# Fitting a nanobody to a TlpA family protein

We start with a 125-residue nanobody that has no reliably predicted way of sitting on its target, a TlpA disulfide reductase family protein from Thermithiobacillus. Every structure and binding outcome we discuss is computed, not measured.

Here is the target, possibly one domain of the full protein: MRSKAIIWAPVIFLAGGLAGWFGHQAFQSPQPAPVSVMDSATDETSSVAPSVALPDLDGREVKLTDYKGKVLVVNLWASWCPPCQKETPEFVELQKELGGQGVQFVGIGVDEEEPIREFVARMGVNYPILLAGDQGDQILLDFGDTQGALPYTLVIDRSGKVRERHLGYYPQDELRQTLQGLIPEKA

And here is the starting binder: QVQLQESGGGLVQAGGSLRLSCAASGHTFNIDRMGWFRQAPGKEREFVGAIKLKSGSTSYADSVKDRFTISRDNAKNTVYLEMNNLKPEDTAVYYCAARGSDEPAGHLLLFAGYWGQGTQVTVSS

Modelled complex:
Amino acid sequence: MRSKAIIWAPVIFLAGGLAGWFGHQAFQSPQPAPVSVMDSATDETSSVAPSVALPDLDGREVKLTDYKGKVLVVNLWASWCPPCQKETPEFVELQKELGGQGVQFVGIGVDEEEPIREFVARMGVNYPILLAGDQGDQILLDFGDTQGALPYTLVIDRSGKVRERHLGYYPQDELRQTLQGLIPEKA
Amino acid sequence: QVQLQESGGGLVQAGGSLRLSCAASGHTFNIDRMGWFRQAPGKEREFVGAIKLKSGSTSYADSVKDRFTISRDNAKNTVYLEMNNLKPEDTAVYYCAARGSDEPAGHLLLFAGYWGQGTQVTVSS
Repeated sequence: MRSKAIIWAPVIFLAGGLAGWFGHQAFQSPQPAPVSVMDSATDETSSVAPSVALPDLDGREVKLTDYKGKVLVVNLWASWCPPCQKETPEFVELQKELGGQGVQFVGIGVDEEEPIREFVARMGVNYPILLAGDQGDQILLDFGDTQGALPYTLVIDRSGKVRERHLGYYPQDELRQTLQGLIPEKA
Repeated sequence: QVQLQESGGGLVQAGGSLRLSCAASGHTFNIDRMGWFRQAPGKEREFVGAIKLKSGSTSYADSVKDRFTISRDNAKNTVYLEMNNLKPEDTAVYYCAARGSDEPAGHLLLFAGYWGQGTQVTVSS
């Protein structure tokens, strides 16, 4: 009953239909054109990577579309986050292992800049790190992290489609297996 | 602990203005950031804006940044959301959130430990 659960509890409690507000609303679409409406909304909102244009640690603007054609692992994290600290060395190893096969990790730090820089240096991060700045709350929501939990990882295939959303620590062997399945796919 | 109470919601015609208040009570001495989220029926929750209480620095979602202003009255432990040029798509329940300074540095309002019950804003066309 702490933090984010309090918001969801009042919303759910106040509206008897809110138990279905994200799933039920979709099922209660008007009669028989569910395919065209649902397909259009579903394809654009569920499988399309969010647009991102953020500075890297050198101040250069980076867009996720700059990496189109690669299997992209986008990781939302913060320097104070213990499971982020646990998984980051494993991501560094995977970037080294799989980068030559078209895998690209990108971290988005939803934290103050100086703690991010310290973390990156301490962990030896070998992939681009982008700064969310004052946009961090909206970026988390845009990526589908409506509970605001970290770490949060998107896996995006070579065509730019989101194939997985992973909340929390991402075990290295599971992520390796996912990426190995996506590497042979065409863009 | 901290309690947040929103007020000022209601019905307003498109193009109108409305001012929401969020009063914090309880152990407020270590609250360092407050702000607003909203959720329309059938839509995902959306960040509206935030204010750092010590500096007064504000940030806003792109959808509202030219129309909405967040301000504070630290003596009353209250933040305000002034909403101008309201549109029907601004119709939503508006939630106040507050973050304590004892939470991890850089922690976002989305991770805030304190939330209000929400206040309804309805903008008629």

We number each chain sequentially, without an antibody scheme. Swaps are always in the binder, made on the best design so far and judged against it.

## 1. Positions 106, 107 and 110

We begin in CDR3, the third binding loop, with Gly106 to Tyr, His107 to Asp and Leu110 to Ile. None has a known partner. For this binder, the trio is predicted to hinder binding. The placement stays uncertain, so contacts cannot tell us why.

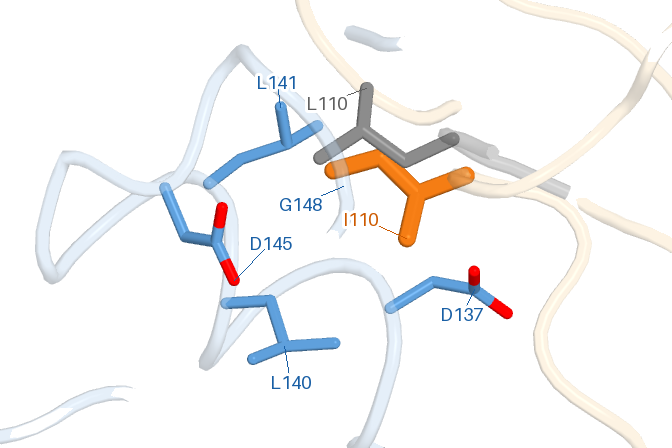
Leu110 to Ile near target Asp137, Leu140 and Leu141, with the old binder laid onto the new pose, the old side chain gray, the new orange and target residues blue. Each close-up shows one of several predicted models, with close polar atoms joined by dashes; only those that persist from model to model count as bonds in the text.

## 2. Positions 105 and 106

Now take Ala105 to Thr and Gly106 to Pro, again without contacts to guide us. With these swaps, the binder is expected to bind about as strongly. Proline restricts a loop's backbone, but no dependable pose emerges, and we keep neither swap.

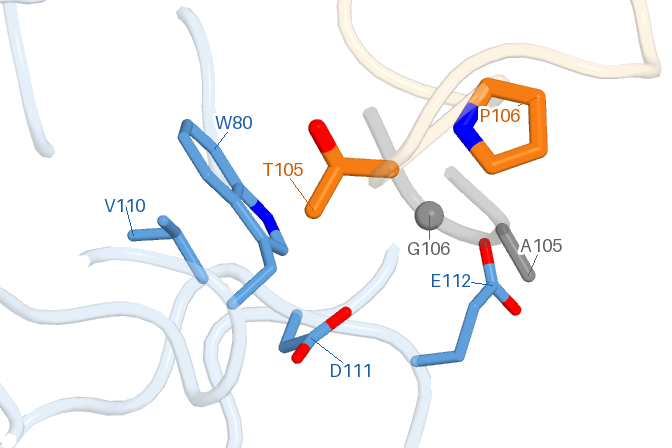
Gly106 to Pro and Ala105 to Thr near target Trp80 and Asp111, with the old binder overlaid on the new pose.

## 3. Positions 106 and 113

Here two glycines with no assigned partners acquire bulk: Gly106 to Tyr and Gly113 to Leu. Following these swaps, the binder is predicted to hold the target less tightly. Lost flexibility might matter, but without a trustworthy pose that is a guess.

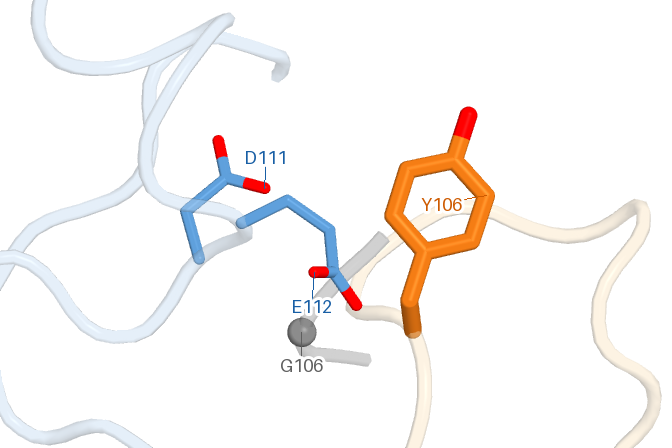
Gly106 to Tyr near target Asp111 and Glu112, with the old binder overlaid on the new pose.

## 4. Position 59

Let's move to CDR2 for Ser59 to Asn, where we cannot yet say what the serine touches. The computed binding call is essentially no change. One small polar side chain replaces another, the placement remains unresolved, and serine stays.

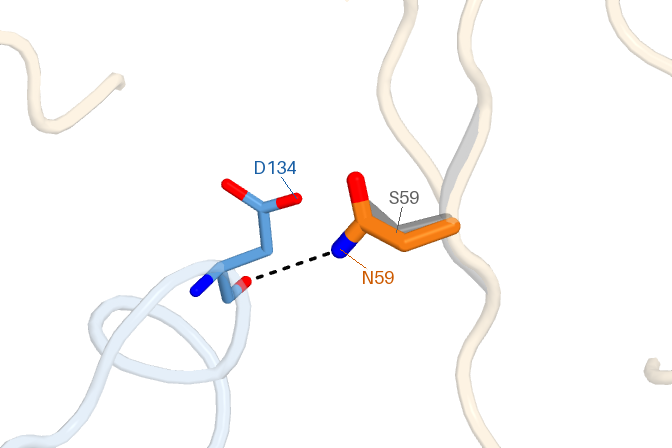
Ser59 to Asn beside target Asp134, with the old binder overlaid on the new pose.

## 5. Positions 104, 109 and 110

Back in CDR3, still without established contacts, we have Pro104 to Glu, Leu109 to Phe and Leu110 to Thr. Looking at these together, the predicted binding verdict is unfavorable. There is no credible interface to explain it.

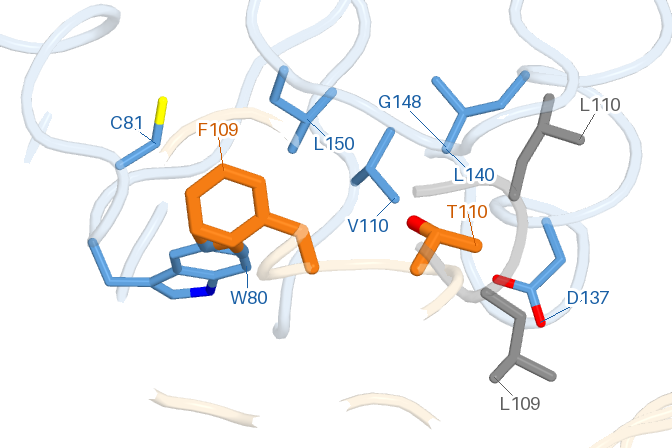
Leu110 to Thr and Leu109 to Phe near target Trp80, Asp137 and Leu140, with the old binder superimposed.

## 6. Positions 109 and 112

Leu109 to Ala and Ala112 to Leu move a greasy side chain along the unplaced loop. For this binder, the exchange hinders modelled binding. Composition is unchanged, so location presumably matters, though the pose is too doubtful to show how.

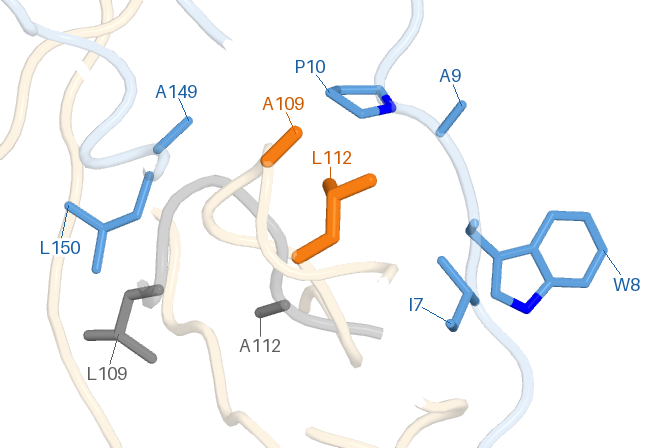
Leu109 to Ala and Ala112 to Leu near target Trp8, Ala149 and Leu150, with the old binder superimposed.

## 7. Positions 108 and 110

Next come Leu108 to Tyr and Leu110 to Arg, replacing leucines whose partners are unknown. If we make these swaps, the binder is expected to bind less strongly. The larger, more polar side chains bring no reliable contacts to interpret.

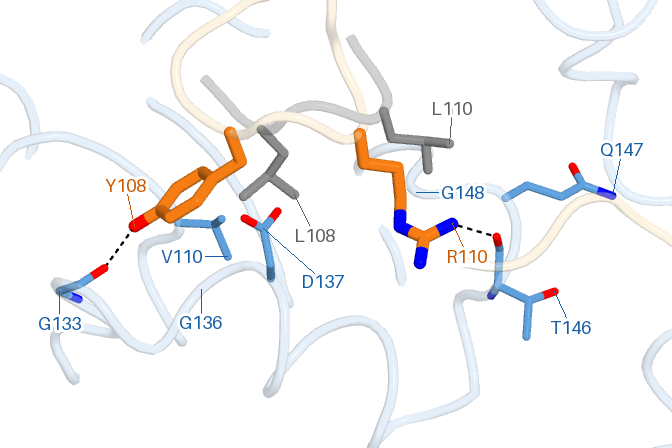
Leu110 to Arg and Leu108 to Tyr near target Val110, Asp137 and Gln147, with the old binder superimposed.

## 8. Positions 106 and 110

From the same unplaced start, consider Gly106 to Ala and Leu110 to Pro. Following this pair, the binder is predicted to bind less tightly. Both restrict the backbone, which may be a cost, but the pose is still uncertain. The starting design remains the best so far.

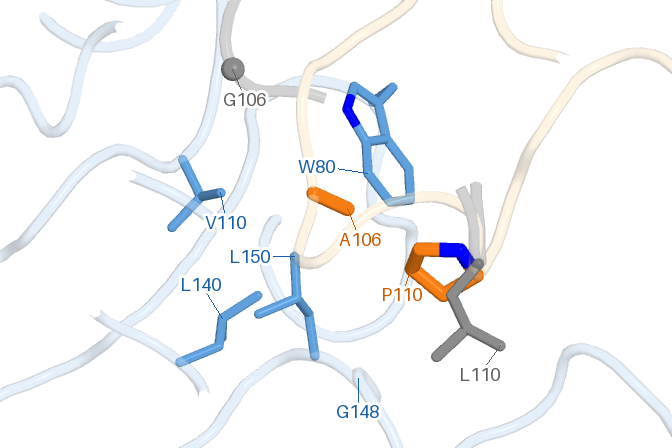
Leu110 to Pro and Gly106 to Ala near target Trp80, Leu140 and Gly148, with the old binder superimposed.

## 9. Positions 52, 107 and 108

This design combines Lys52 to Arg in CDR2 with His107 to Asn and Leu108 to Thr in CDR3. None of the old residues has a dependable contact. The predicted binding call is a gain.

We now have a pose to read. Arg52 forms salt bridges with target Glu112 and Asp134. Asn107 rests against target Asp111 and hydrogen-bonds to the backbone of target Gly133. Thr108 nestles against target Val110, Gly136, Asp137 and Leu140. Arginine's broad charged tip and the compact polar residues plausibly suit this acidic surface, though we cannot separate their contributions. All three go forward.

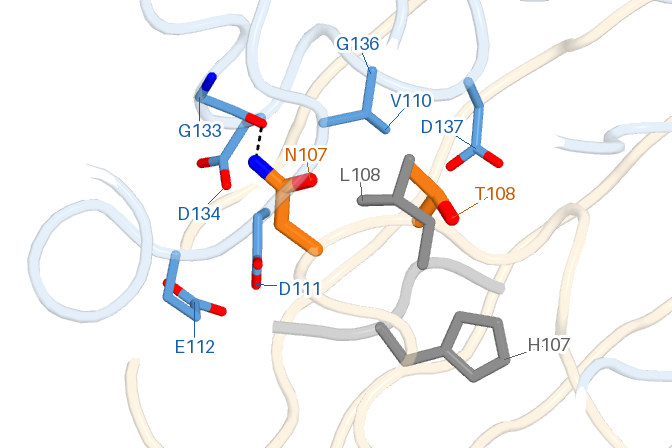
Leu108 to Thr and His107 to Asn among target Val110, Asp111, Gly133, Gly136 and Asp137.

## 10. Positions 102, 107 and 108

Now we take Asp102 to Lys, Asn107 to Phe and Thr108 to Leu. Asp102 has no consistent partner, while the other two make the contacts we just saw. Looking at this set, the computed verdict is strongly unfavorable.

The binder can no longer be placed with confidence. Phenylalanine cannot supply asparagine's side-chain hydrogen bond, and leucine may crowd threonine's site, but any of the three could be responsible. We keep design 9.

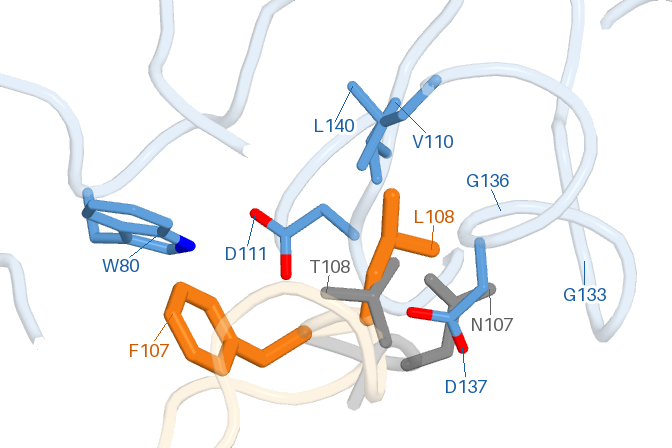
Thr108 to Leu and Asn107 to Phe near target Asp111, Gly133 and Asp137, with the variant laid onto the earlier pose.

## 11. Positions 57 and 105

Consider Ser57 to Arg and Ala105 to Arg. The serine hydrogen-bonds to target Asp134, and the alanine only grazes target Trp80 and Val110. For this binder, the pair is predicted to help binding greatly.

Arg57 makes a salt bridge with target Asp134, and Arg105 lies against target Trp80. As the pose shifts, binder Tyr95 meets target Pro34 and binder Asn107 meets target Glu112, while binder Pro104 and Thr108 leave target Trp80 and Val110, respectively. Added positive charge probably suits the acidic patch, and arginine often sits well on aromatic rings. Both swaps go forward, with the credit undivided.

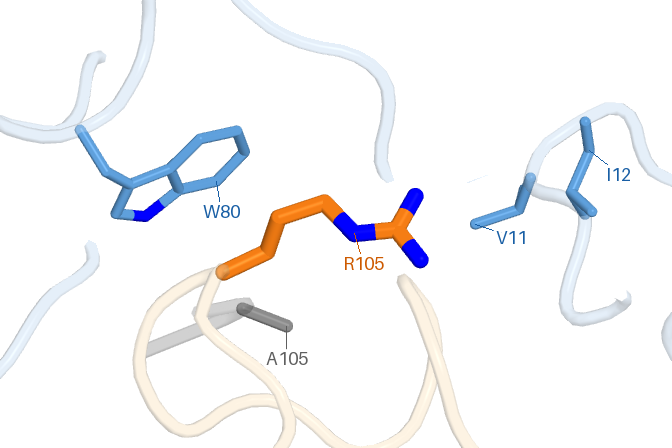
Ala105 to Arg near target Val11, Ile12 and Trp80, with the old binder overlaid on the new pose.

## 12. Position 57

Arg57 to Ile changes just one residue, a salt-bridge partner of target Asp134. With this swap, the binder is expected to bind far less strongly.

Isoleucine scarcely reaches the aspartate. The pose moves, with binder Thr108 regaining target Val110 and binder Phe111 losing target Ala149. Since the swap comes alone, we can reasonably infer that the charge pairing matters. Arginine stays.

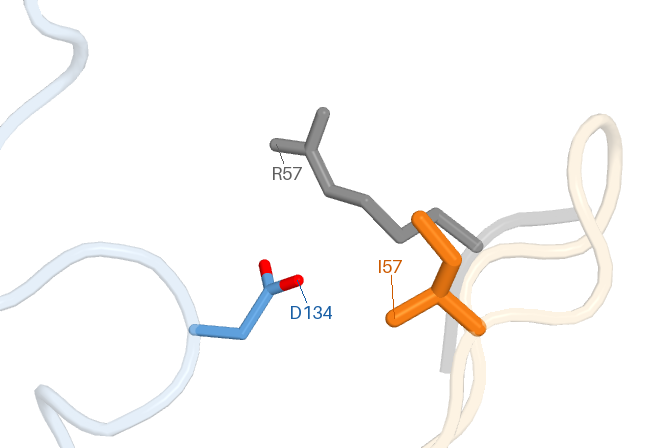
Arg57 to Ile beside target Asp134.

## 13. Positions 52, 106 and 108

Here we have Arg52 to Leu, Gly106 to Ser and Thr108 to Asp. The arginine bridges target Glu112 and Asp134, the glycine brushes target Trp80 and Asp111, and the threonine sits against target Gly136 and Asp137. Following these swaps, the binder is predicted to bind less tightly.

It adopts a different pose, with Leu52 against target Trp80 and no lasting contact from Ser106 or Asp108. Lost salt bridges and an added negative charge near target Asp137 are both plausible causes. We stay with design 11.

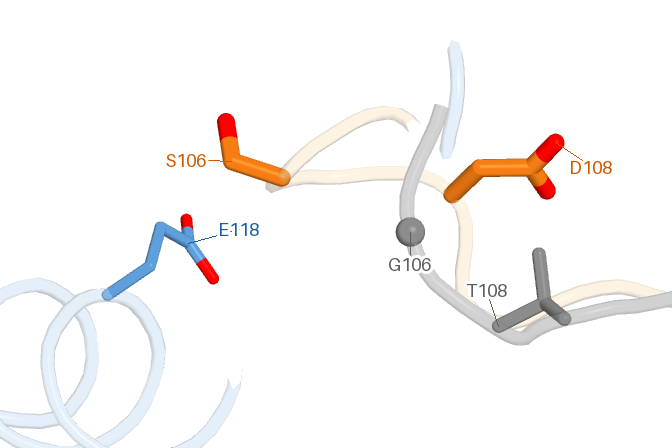
Thr108 to Asp and Gly106 to Ser with target Glu118, the old binder overlaid on the new pose.

## 14. Position 29

Over in CDR1, Phe29 to Ser replaces a ring that has no persistent contact with the target. The modelled binding call is about no change.

Serine finds no partner either, which probably explains the result, although the pose shifts and binder Tyr95 leaves target Pro34. We retain phenylalanine.

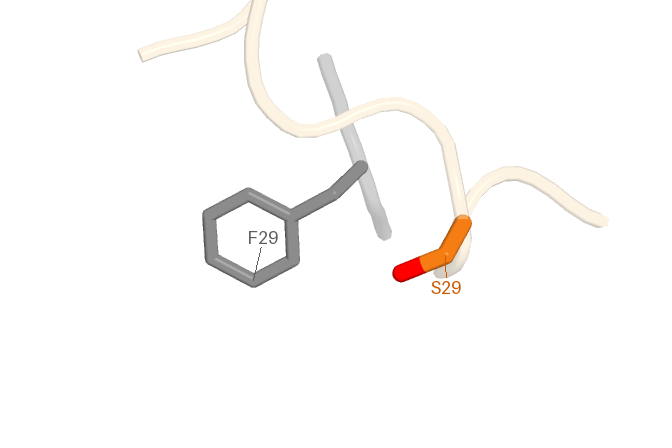
Phe29 to Ser, with no target residue close enough to draw.

## 15. Position 111

Phe111 to Leu trims a CDR3 residue that lies against target Trp80, Gly148 and Ala149. Looking at this swap, the predicted binding verdict is favorable.

Of those partners, leucine keeps only the tryptophan. The pose adjusts, binder Asn107 gains a hydrogen bond to target Glu112, and binder Tyr95 parts from target Pro34. Perhaps the smaller side chain lets the loop seat better. We keep it.

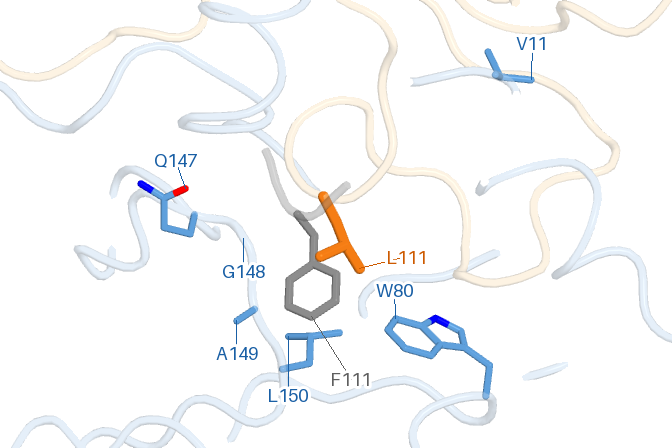
Phe111 to Leu near target Trp80, Gly148 and Ala149.

## What this target wants

Design 15 is the best overall, predicted to bind far better than the start. It carries Lys52 to Arg, Ser57 to Arg, Ala105 to Arg, His107 to Asn, Leu108 to Thr and Phe111 to Leu, and its interface is confidently modelled.

Here is its sequence: QVQLQESGGGLVQAGGSLRLSCAASGHTFNIDRMGWFRQAPGKEREFVGAIRLKSGRTSYADSVKDRFTISRDNAKNTVYLEMNNLKPEDTAVYYCAARGSDEPRGNTLLLAGYWGQGTQVTVSS

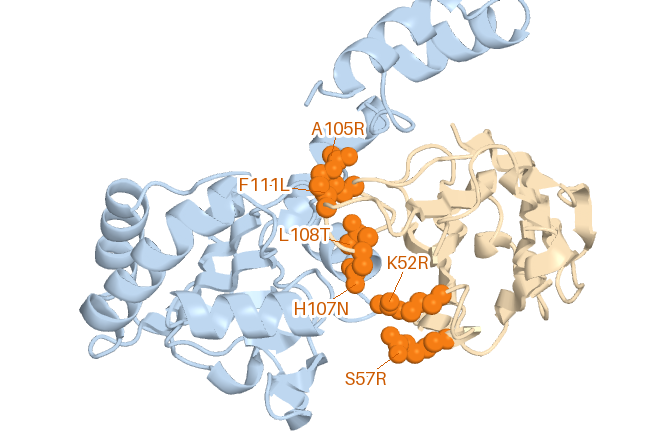
The whole final complex, target pale blue and binder pale orange, with side chains that differ from the start as orange spheres.

The predictions favor positive charge facing the acidic loops: binder Arg52 and Arg57 converge on target Asp134, whose backbone also hydrogen-bonds with binder Arg33 and Ser59. In CDR3, they favor compact polar residues at 107 and 108, with Arg105 and Leu111 against target Trp80. Of these choices, only Arg57 and Leu111 show an advantage in single swaps.

Unchanged residues cover the target's helix. The backbones of binder Leu109 and Leu110 hydrogen-bond to target Asp137, binder Leu110 meets target Leu140 and Leu141, and framework Phe37 and Phe47 rest on the same helix.

The predictions argue against a hydrophobic replacement for Arg57 and prefer leucine to phenylalanine at binder position 111. More tentatively, because those swaps came in groups, they suggest keeping Arg52 and Leu110, and avoiding bulky hydrophobic residues at 107 and 108 or an acid at 108.